# Substitutions in a minibinder against FliW

The target is the flagellar assembly protein FliW from an unclassified Cellulomonas, and the binder is a 94-residue minibinder.

Target sequence: MTADLVDAARRTHLPEHLHLQAPMPGLAGYEDFTLTPLDDAGVLYALRSEPEGARPVRLFVVDPAVFFPEYAPVLDADVLTALGTDRAHAVRLVVVRPAEGGEPPTANLLAPLVLDPVSGTAVQTVLTEDWPLRAPLAPAA

Starting binder: QEERRRRREEIERFYRQLLRKVRDYQRYLARNGGKLTREERKEIKRKILEKIKELIEKMKNSFGGFSEKEFTKFYIIFYLMVDGDDDDYIYVRL

Predicted complex (target, then binder):
Amino acid sequence: MTADLVDAARRTHLPEHLHLQAPMPGLAGYEDFTLTPLDDAGVLYALRSEPEGARPVRLFVVDPAVFFPEYAPVLDADVLTALGTDRAHAVRLVVVRPAEGGEPPTANLLAPLVLDPVSGTAVQTVLTEDWPLRAPLAPAA
Amino acid sequence: QEERRRRREEIERFYRQLLRKVRDYQRYLARNGGKLTREERKEIKRKILEKIKELIEKMKNSFGGFSEKEFTKFYIIFYLMVDGDDDDYIYVRL
Repeated sequence: MTADLVDAARRTHLPEHLHLQAPMPGLAGYEDFTLTPLDDAGVLYALRSEPEGARPVRLFVVDPAVFFPEYAPVLDADVLTALGTDRAHAVRLVVVRPAEGGEPPTANLLAPLVLDPVSGTAVQTVLTEDWPLRAPLAPAA
Repeated sequence: QEERRRRREEIERFYRQLLRKVRDYQRYLARNGGKLTREERKEIKRKILEKIKELIEKMKNSFGGFSEKEFTKFYIIFYLMVDGDDDDYIYVRL
């Protein structure tokens, strides 16, 4: 058995630090984040920013491939160029809203966080395709 | 085909069992959260997440048919239900 073929998802080595090229909406002044895995397989992450003089923020982001295997958004070439990467190497993470009132958590598939895994440069971009803003996370396919 | 249907039913029962535990926890916090210190709330969250992980691991051992991906999905969903808010951070809904 070739172990190297089994661990593709776990071999995504994301940087511990992300620098956003522009603040996310509503988060002016929060451009430098730490990215910390919250599960053993490296699928859920905490994205935290603690600038001096402002309250710290935390977001949850997930690798969308695990929950949404058909999610294949077309990334704008200008976004990839600005990040210094290409479609083959760019990583997509999606912001997740925790569950409220007994409903499942939801992922924003419309506006992925796109990053260059080598440099840690990232940006949240709004896709032109019709992807859901609040896609439920579900355990069964 | 019968085996697949049986496993799907078992997974669904297990998911509902975990949901019940998380809902009990949420009701407990709604009734008592204002009376708890920050540290007490963190400890209760830790205990619930530990119990959820134990139950997921028990299910993995009992069914052999759960993939690593399915266990990861269960863990992530319930993590987000239990530890979605953090007193030390602004929660952002994007």

The site on FliW has a hydrophobic centre (Val43, Leu44, Phe60, Phe67, Val96), bordered by Arg58 and by loops carrying Asp39, Pro98, Pro105 and Pro139. The binder lays its third helix across this surface, and its C-terminal tail runs past target Val57. All structures and binding outcomes here come from computation, and none has been measured.

## 1. K73F, I76M, D88L

This variant is predicted to engage FliW far less strongly than the starting design, which remains the current lead. In the lead, binder Lys73 and Ile76 sit a turn apart on helix 3 and both touch target Phe67, while tail residue Asp88 only grazes target Pro56. The variant cannot be placed reliably, so crowding near Phe67 is only a possible explanation.

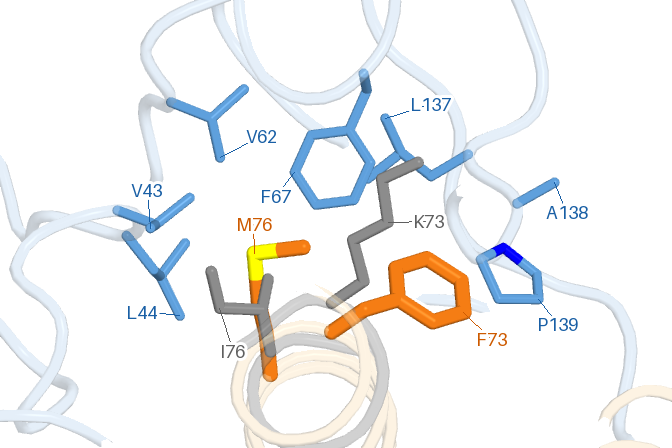
K73F and I76M near target Val43, Leu44, Phe67 and Pro139, with old side chains gray, new ones orange and target residues blue. Throughout, dashed lines are the polar contacts of just the one model drawn; the discussion ignores those that don't recur across predictions.

## 2. K73A, L80M, R93A

Here K73A, L80M and R93A are examined, and predicted binding is diminished. Binder Ala73 still meets target Phe67 and Pro139 but no longer reaches Val66. Binder Met80 keeps the leucine's partners, target Leu44, Phe60, Val96 and Pro105, and adds Pro98. In the tail, Ala93 gives up a salt bridge to target Glu100. Binder Ile77 also slips off target Phe67, so thinner packing there may contribute.

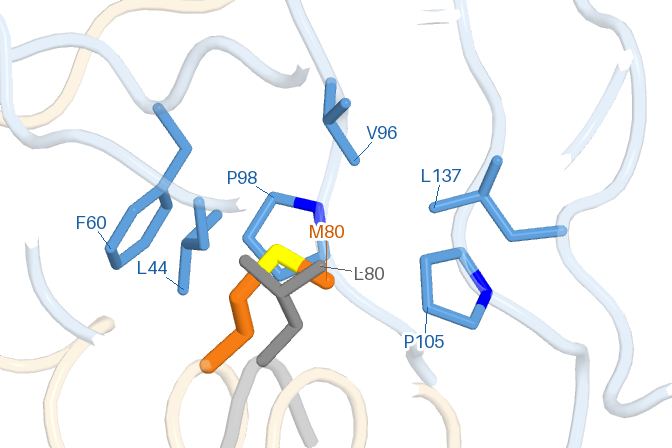
L80M among target Leu44, Phe60, Val96, Pro98, Pro105 and Leu137.

## 3. K53I, F74H, D86S

The variant shows poorer modelled binding. Binder Ser86 cannot replace the aspartate's salt bridge to target Arg58, and Ile53 in helix 2 loses a faint contact with target Asp40. Binder His74 stays against target Pro139, though with a smaller, more polar ring. The missing charge pair and the altered ring are both plausible costs.

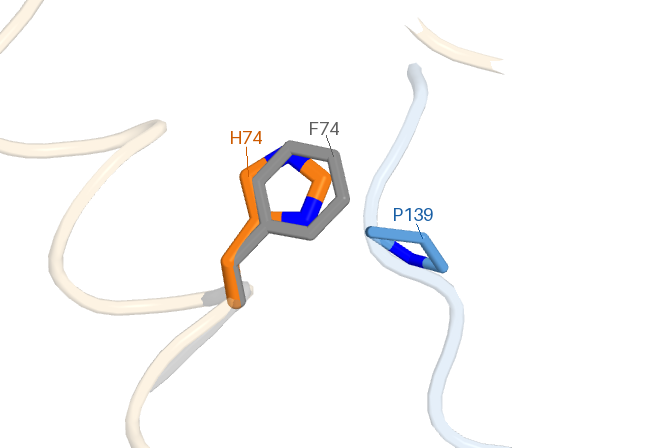
F74H beside target Pro139.

## 4. L80F, D86E, Y89P

This variant is one to drop: it is predicted to bind far worse, and no dependable complex emerges. In the lead, binder Leu80 sits in the hydrophobic centre, where phenylalanine may be too bulky. Binder Tyr89 lies along target Arg48 and Pro56 through Arg58 and hydrogen-bonds to Glu50. Proline would remove that side chain and constrain the tail, whereas D86E preserves the charge and looks milder.

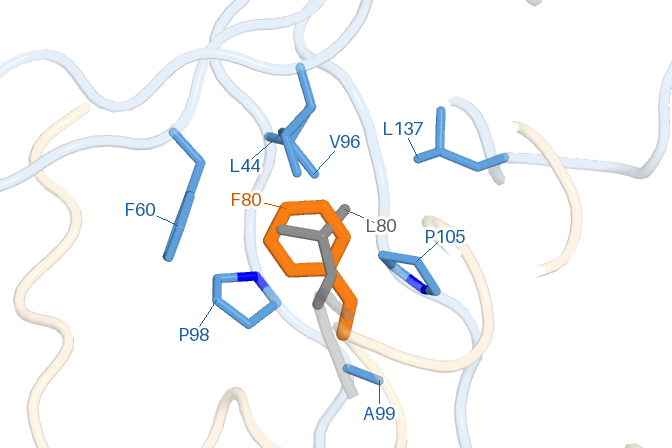
L80F with target Leu44, Phe60, Val96, Pro98 and Pro105.

## 5. Y15T, T72R, F74N

The variant loses predicted affinity. Binder Tyr15, in helix 1, and Phe74 both rest on target Pro139 in the lead, and neither small polar replacement holds that contact. Binder Lys73 leaves the proline too. Binder Arg72 keeps target Val43 and adds Ala41. Aromatic faces pair well with proline rings, so uncovering Pro139 is a likely cause.

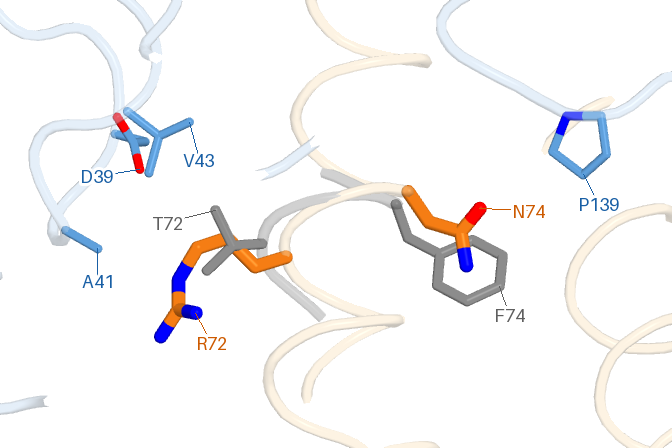
T72R and F74N with target Asp39, Ala41, Val43 and Pro139.

## 6. K53Y, I76E, Y89L

Against the current lead, this variant is expected to lose on binding by a wide margin. Its position on FliW is uncertain, leaving only the old contacts to reason from. Binder Ile76 lies among target Val43, Leu44 and Phe67, beside Asp39, so glutamate would probably bury a negative charge next to another. Y89L also removes the hydroxyl that bonds to target Glu50, while K53Y alters a marginal contact.

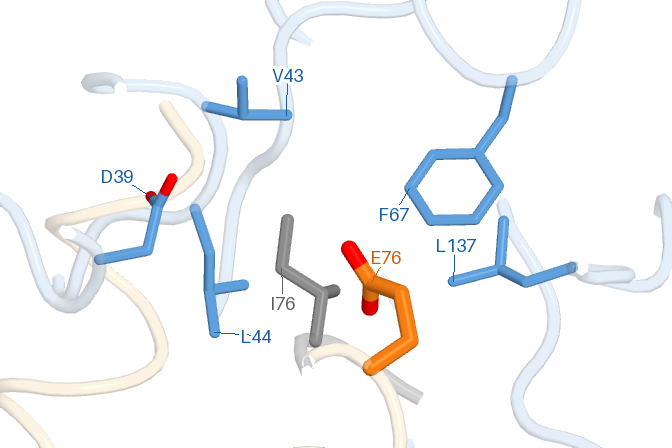
I76E, overlaid on the earlier design's pose, near target Asp39, Val43, Leu44 and Phe67.

## 7. L80K, I90M, L94H

This variant is computed to engage FliW far less strongly than the current lead, with no trustworthy bound arrangement. Lysine at binder position 80 would bring a charge into the nonpolar hollow around target Phe60 and Val96, which seems the clearest liability. The tail changes as well: in the lead, its Ile90 touches target Arg55 and Val57, and its Leu94 touches target Met24 and Leu59.

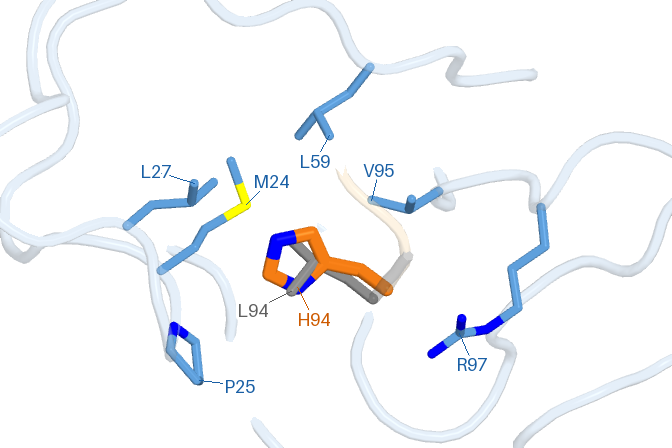
L94H near target Met24, Pro25, Leu27, Leu59 and Val95.

## 8. E70L, Y79H, R93N

With E70L, Y79H and R93N, predicted binding is enhanced, and this variant becomes the current lead. Binder Glu70 has no stable partner, whereas Leu70 joins the group around target Pro139. Binder His79 keeps the tyrosine's contacts with target Leu38 and Leu44.

Binder Asn93 forfeits the salt bridge to target Glu100 but takes a positive charge away from target Arg97. Elsewhere, binder Asp83 now pairs with target Arg58 and touches Phe60. Added nonpolar cover and reduced repulsion may both help, though their shares cannot be separated.

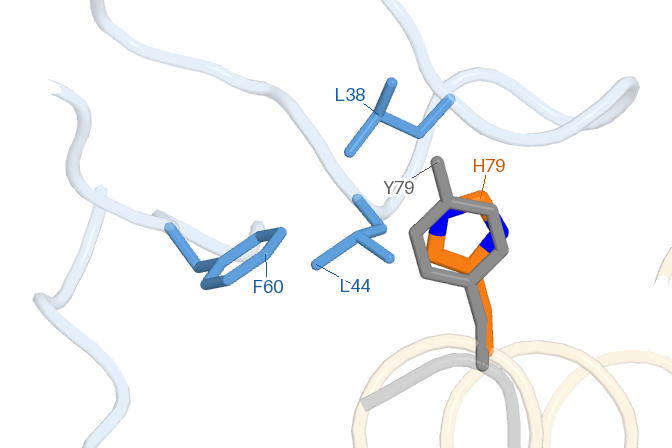
Y79H beside target Leu38, Leu44 and Phe60.

## 9. I76V, D83L, Y89I

The variant shows poorer predicted binding and is set aside. Binder Leu83 loses the aspartate's salt bridge and backbone hydrogen bond to target Arg58, and hardly reaches Phe60. Binder Tyr89, which in this lead bonds to the backbone of target Val96, becomes an isoleucine lying against Arg58 and Phe60. Binder Val76 keeps the hydrophobic partners but leaves target Asp39. The lost polar links are the likelier cost.

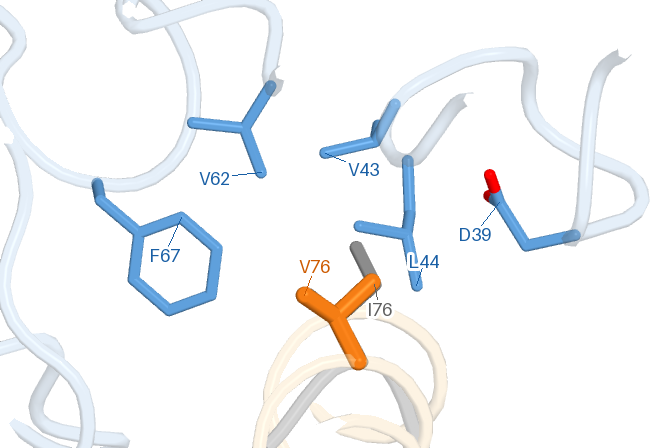
I76V among target Asp39, Val43, Leu44, Val62 and Phe67.

## 10. I76V, I90F, L94Q

This variant is a keeper: it is modelled to bind better and takes over as the current lead. Binder Phe90 lies against target Arg55 and Val57, and its backbone bonds to Pro56 as well as Arg58. Binder Gln94 exchanges the leucine's contact with target Val126 for one with Val95, plus a hydrogen bond to the Pro25 backbone.

Binder Val76 makes the same contacts as in variant 9. Since I76V appears in both a loss and a gain, the difference probably lies with its companions, here a tail that seems better anchored.

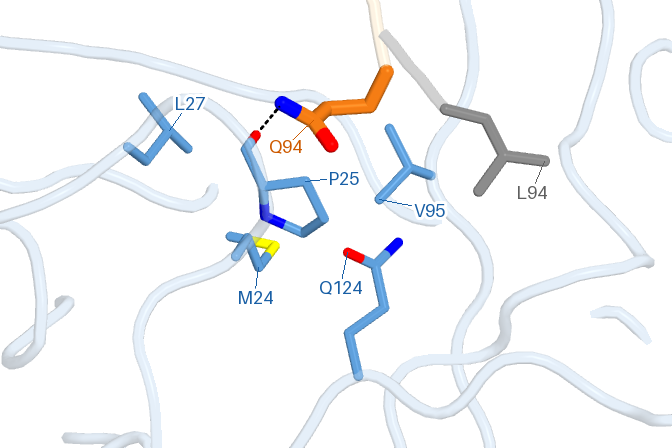
L94Q near target Met24, Pro25, Leu27 and Val95, with the old binder overlaid on the new pose.

## 11. R41K, M81W, D85F

The variant gains predicted affinity, and all three substitutions pass into the current lead. Binder Met81 only brushes target Ala99, while Trp81 spreads across Ala99, Gly102, Glu103, Pro104 and Pro105. A broad, flat indole suits a loop rich in glycine and proline. Neither Lys41 nor Phe85 of the binder holds a steady contact, so the tryptophan is the probable contributor, although it is not tested alone. The gain comes despite binder Asp83 releasing target Arg58.

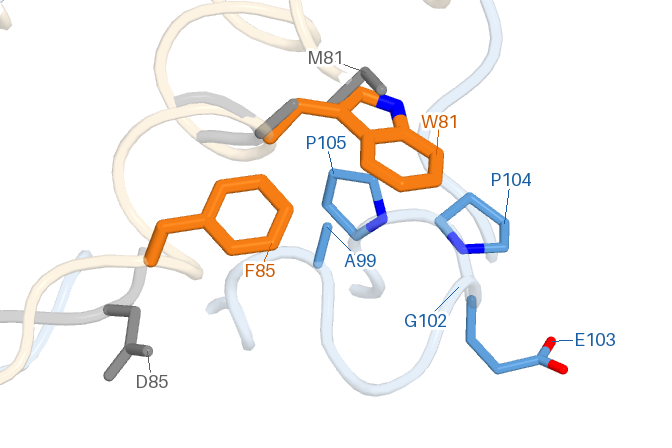
M81W and D85F with target Ala99 and Gly102 through Pro105.

## 12. K69T, V76I, D86R

Against the current lead, this variant is predicted to lose heavily on binding. Binder Ile76 touches the same residues as the valine, so the contacts give little reason to blame it. Binder Thr69 no longer reaches target Val66. D86R breaks a salt bridge to target Arg58 and reverses the charge, a plausible penalty even though binder Asp83 picks up the pairing.

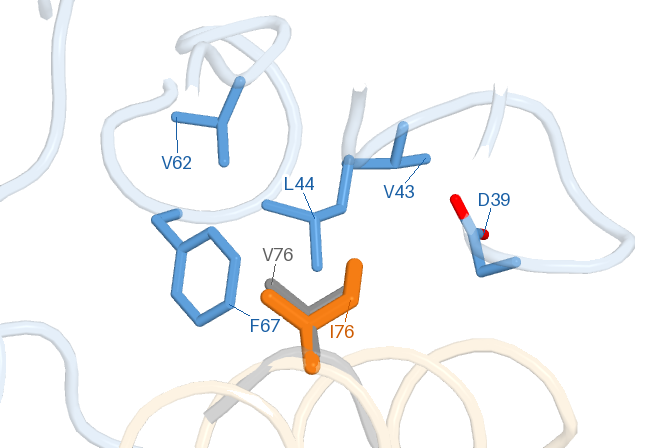
V76I among target Asp39, Val43, Leu44, Val62 and Phe67.

## 13. L70W, V76D, H79L

This variant is expected to engage FliW far less strongly than the current lead, and its placement is unresolved. As in variant 6, an acid at binder position 76 would face hydrophobic residues and target Asp39, suggesting a shared cause. A bulky Trp70 at target Pro139, or loss of the binder's His79 ring beside target Leu38 and Leu44, could add to it.

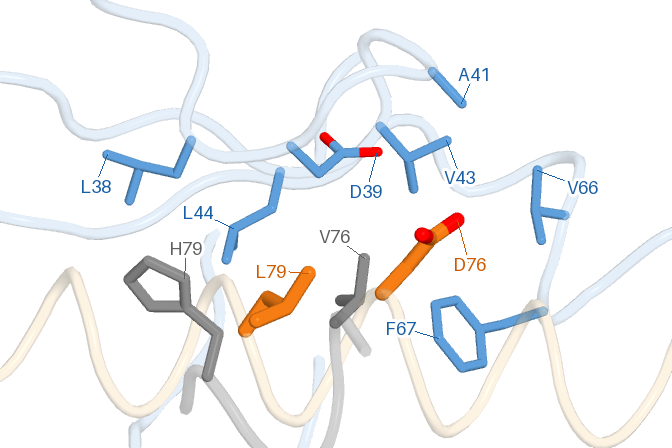
V76D and H79L, overlaid on the earlier design's pose, near target Leu38, Asp39, Val43, Leu44 and Phe67.

## 14. L70Y, T72I, W81L

Here L70Y, T72I and W81L are examined, and computed binding is diminished. Binder Tyr70 and Ile72 keep their predecessors' partners. Binder Leu81, however, retains only target Pro105 from the loop that tryptophan covers. This supports the inference that a large ring is useful at position 81.

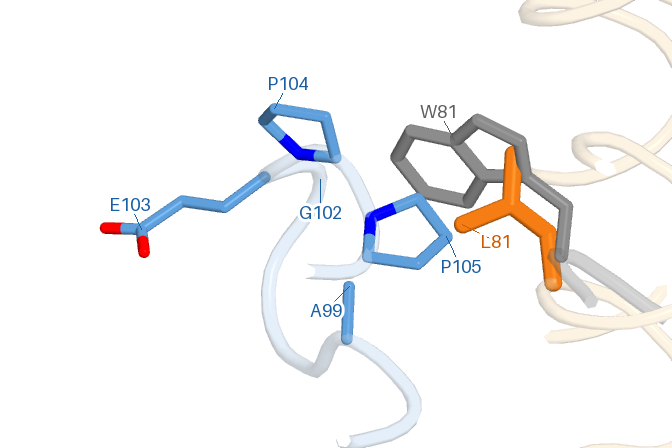
W81L beside target Ala99 and Gly102 through Pro105.

## 15. F74W, Y89F, Y91F

The variant shows poorer predicted binding. Binder Trp74 stays on target Pro139, but binder Ile11 loses its contact there. In the tail, Phe91 leaves target Pro98, which the tyrosine covers, while Phe89 settles closer to target Arg58. These modest shifts do not single out a cause.

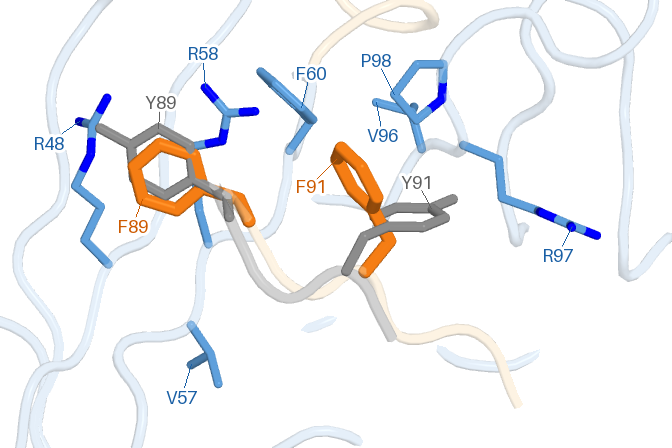
Y91F and Y89F near target Arg48, Arg58, Phe60, Val96 and Pro98.

## 16. K73P, W81K, Y91L

This variant is one to drop, with far worse predicted binding and no credible docked structure. Binder Lys73 lies along target Val66, Phe67 and Pro139 and bonds to the Pro139 backbone. Proline would probably lose that reach and distort helix 3. The other substitutions remove the binder rings covering target Pro98 and the adjoining loop.

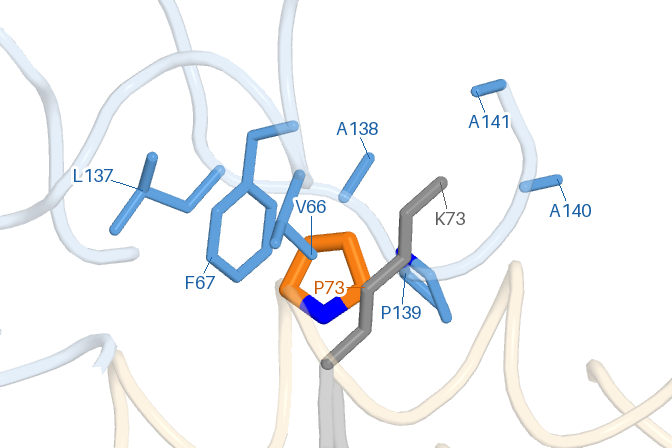
K73P, overlaid on the earlier design's pose, near target Val66, Phe67 and Leu137 through Ala141.

## What FliW wants from a binder

The best design is variant 11, predicted to bind far better than the start, with a confidently modelled interface. It carries R41K, E70L, I76V, Y79H, M81W, D85F, I90F, R93N and L94Q.

Final binder: QEERRRRREEIERFYRQLLRKVRDYQRYLARNGGKLTREEKKEIKRKILEKIKELIEKMKNSFGGFSEKLFTKFYVIFHLWVDGFDDDYFYVNQ

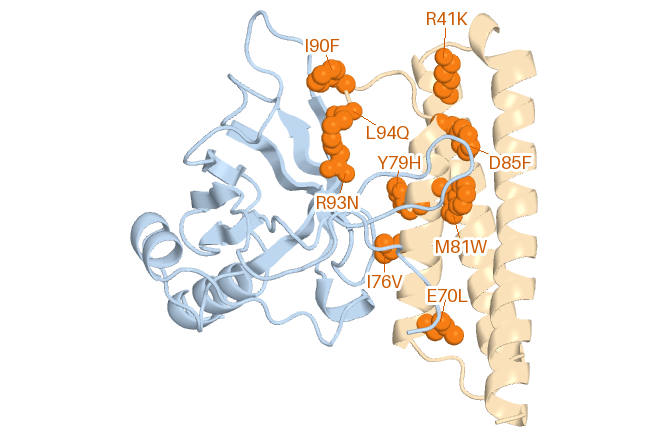
The final complex, with FliW pale blue, the binder pale orange and side chains that differ from the start as orange spheres.

Because substitutions always arrive in groups, the preferences at single positions are inferred. The predictions favor an interface carried by binder helix 3, with valine or isoleucine at 76 against target Val43, Leu44 and Phe67, leucine at 80 against target Phe60 and Val96, and tryptophan at 81 across the target loop from Ala99 to Pro105. They also favor surrounding target Pro139 with binder Tyr15, Leu70, Phe74, Ile77 and the long side chain of Lys73.

Toward the tail, they favor acids at binder positions 83 and 86 near target Arg58, aromatic rings at 89 through 91, a neutral residue at 93 beside target Arg97, and glutamine at 94. They disfavor charge at binder positions 76 and 80, a positive residue at 86, proline at 73 or 89, and smaller side chains in place of the rings at 15, 74 and 81.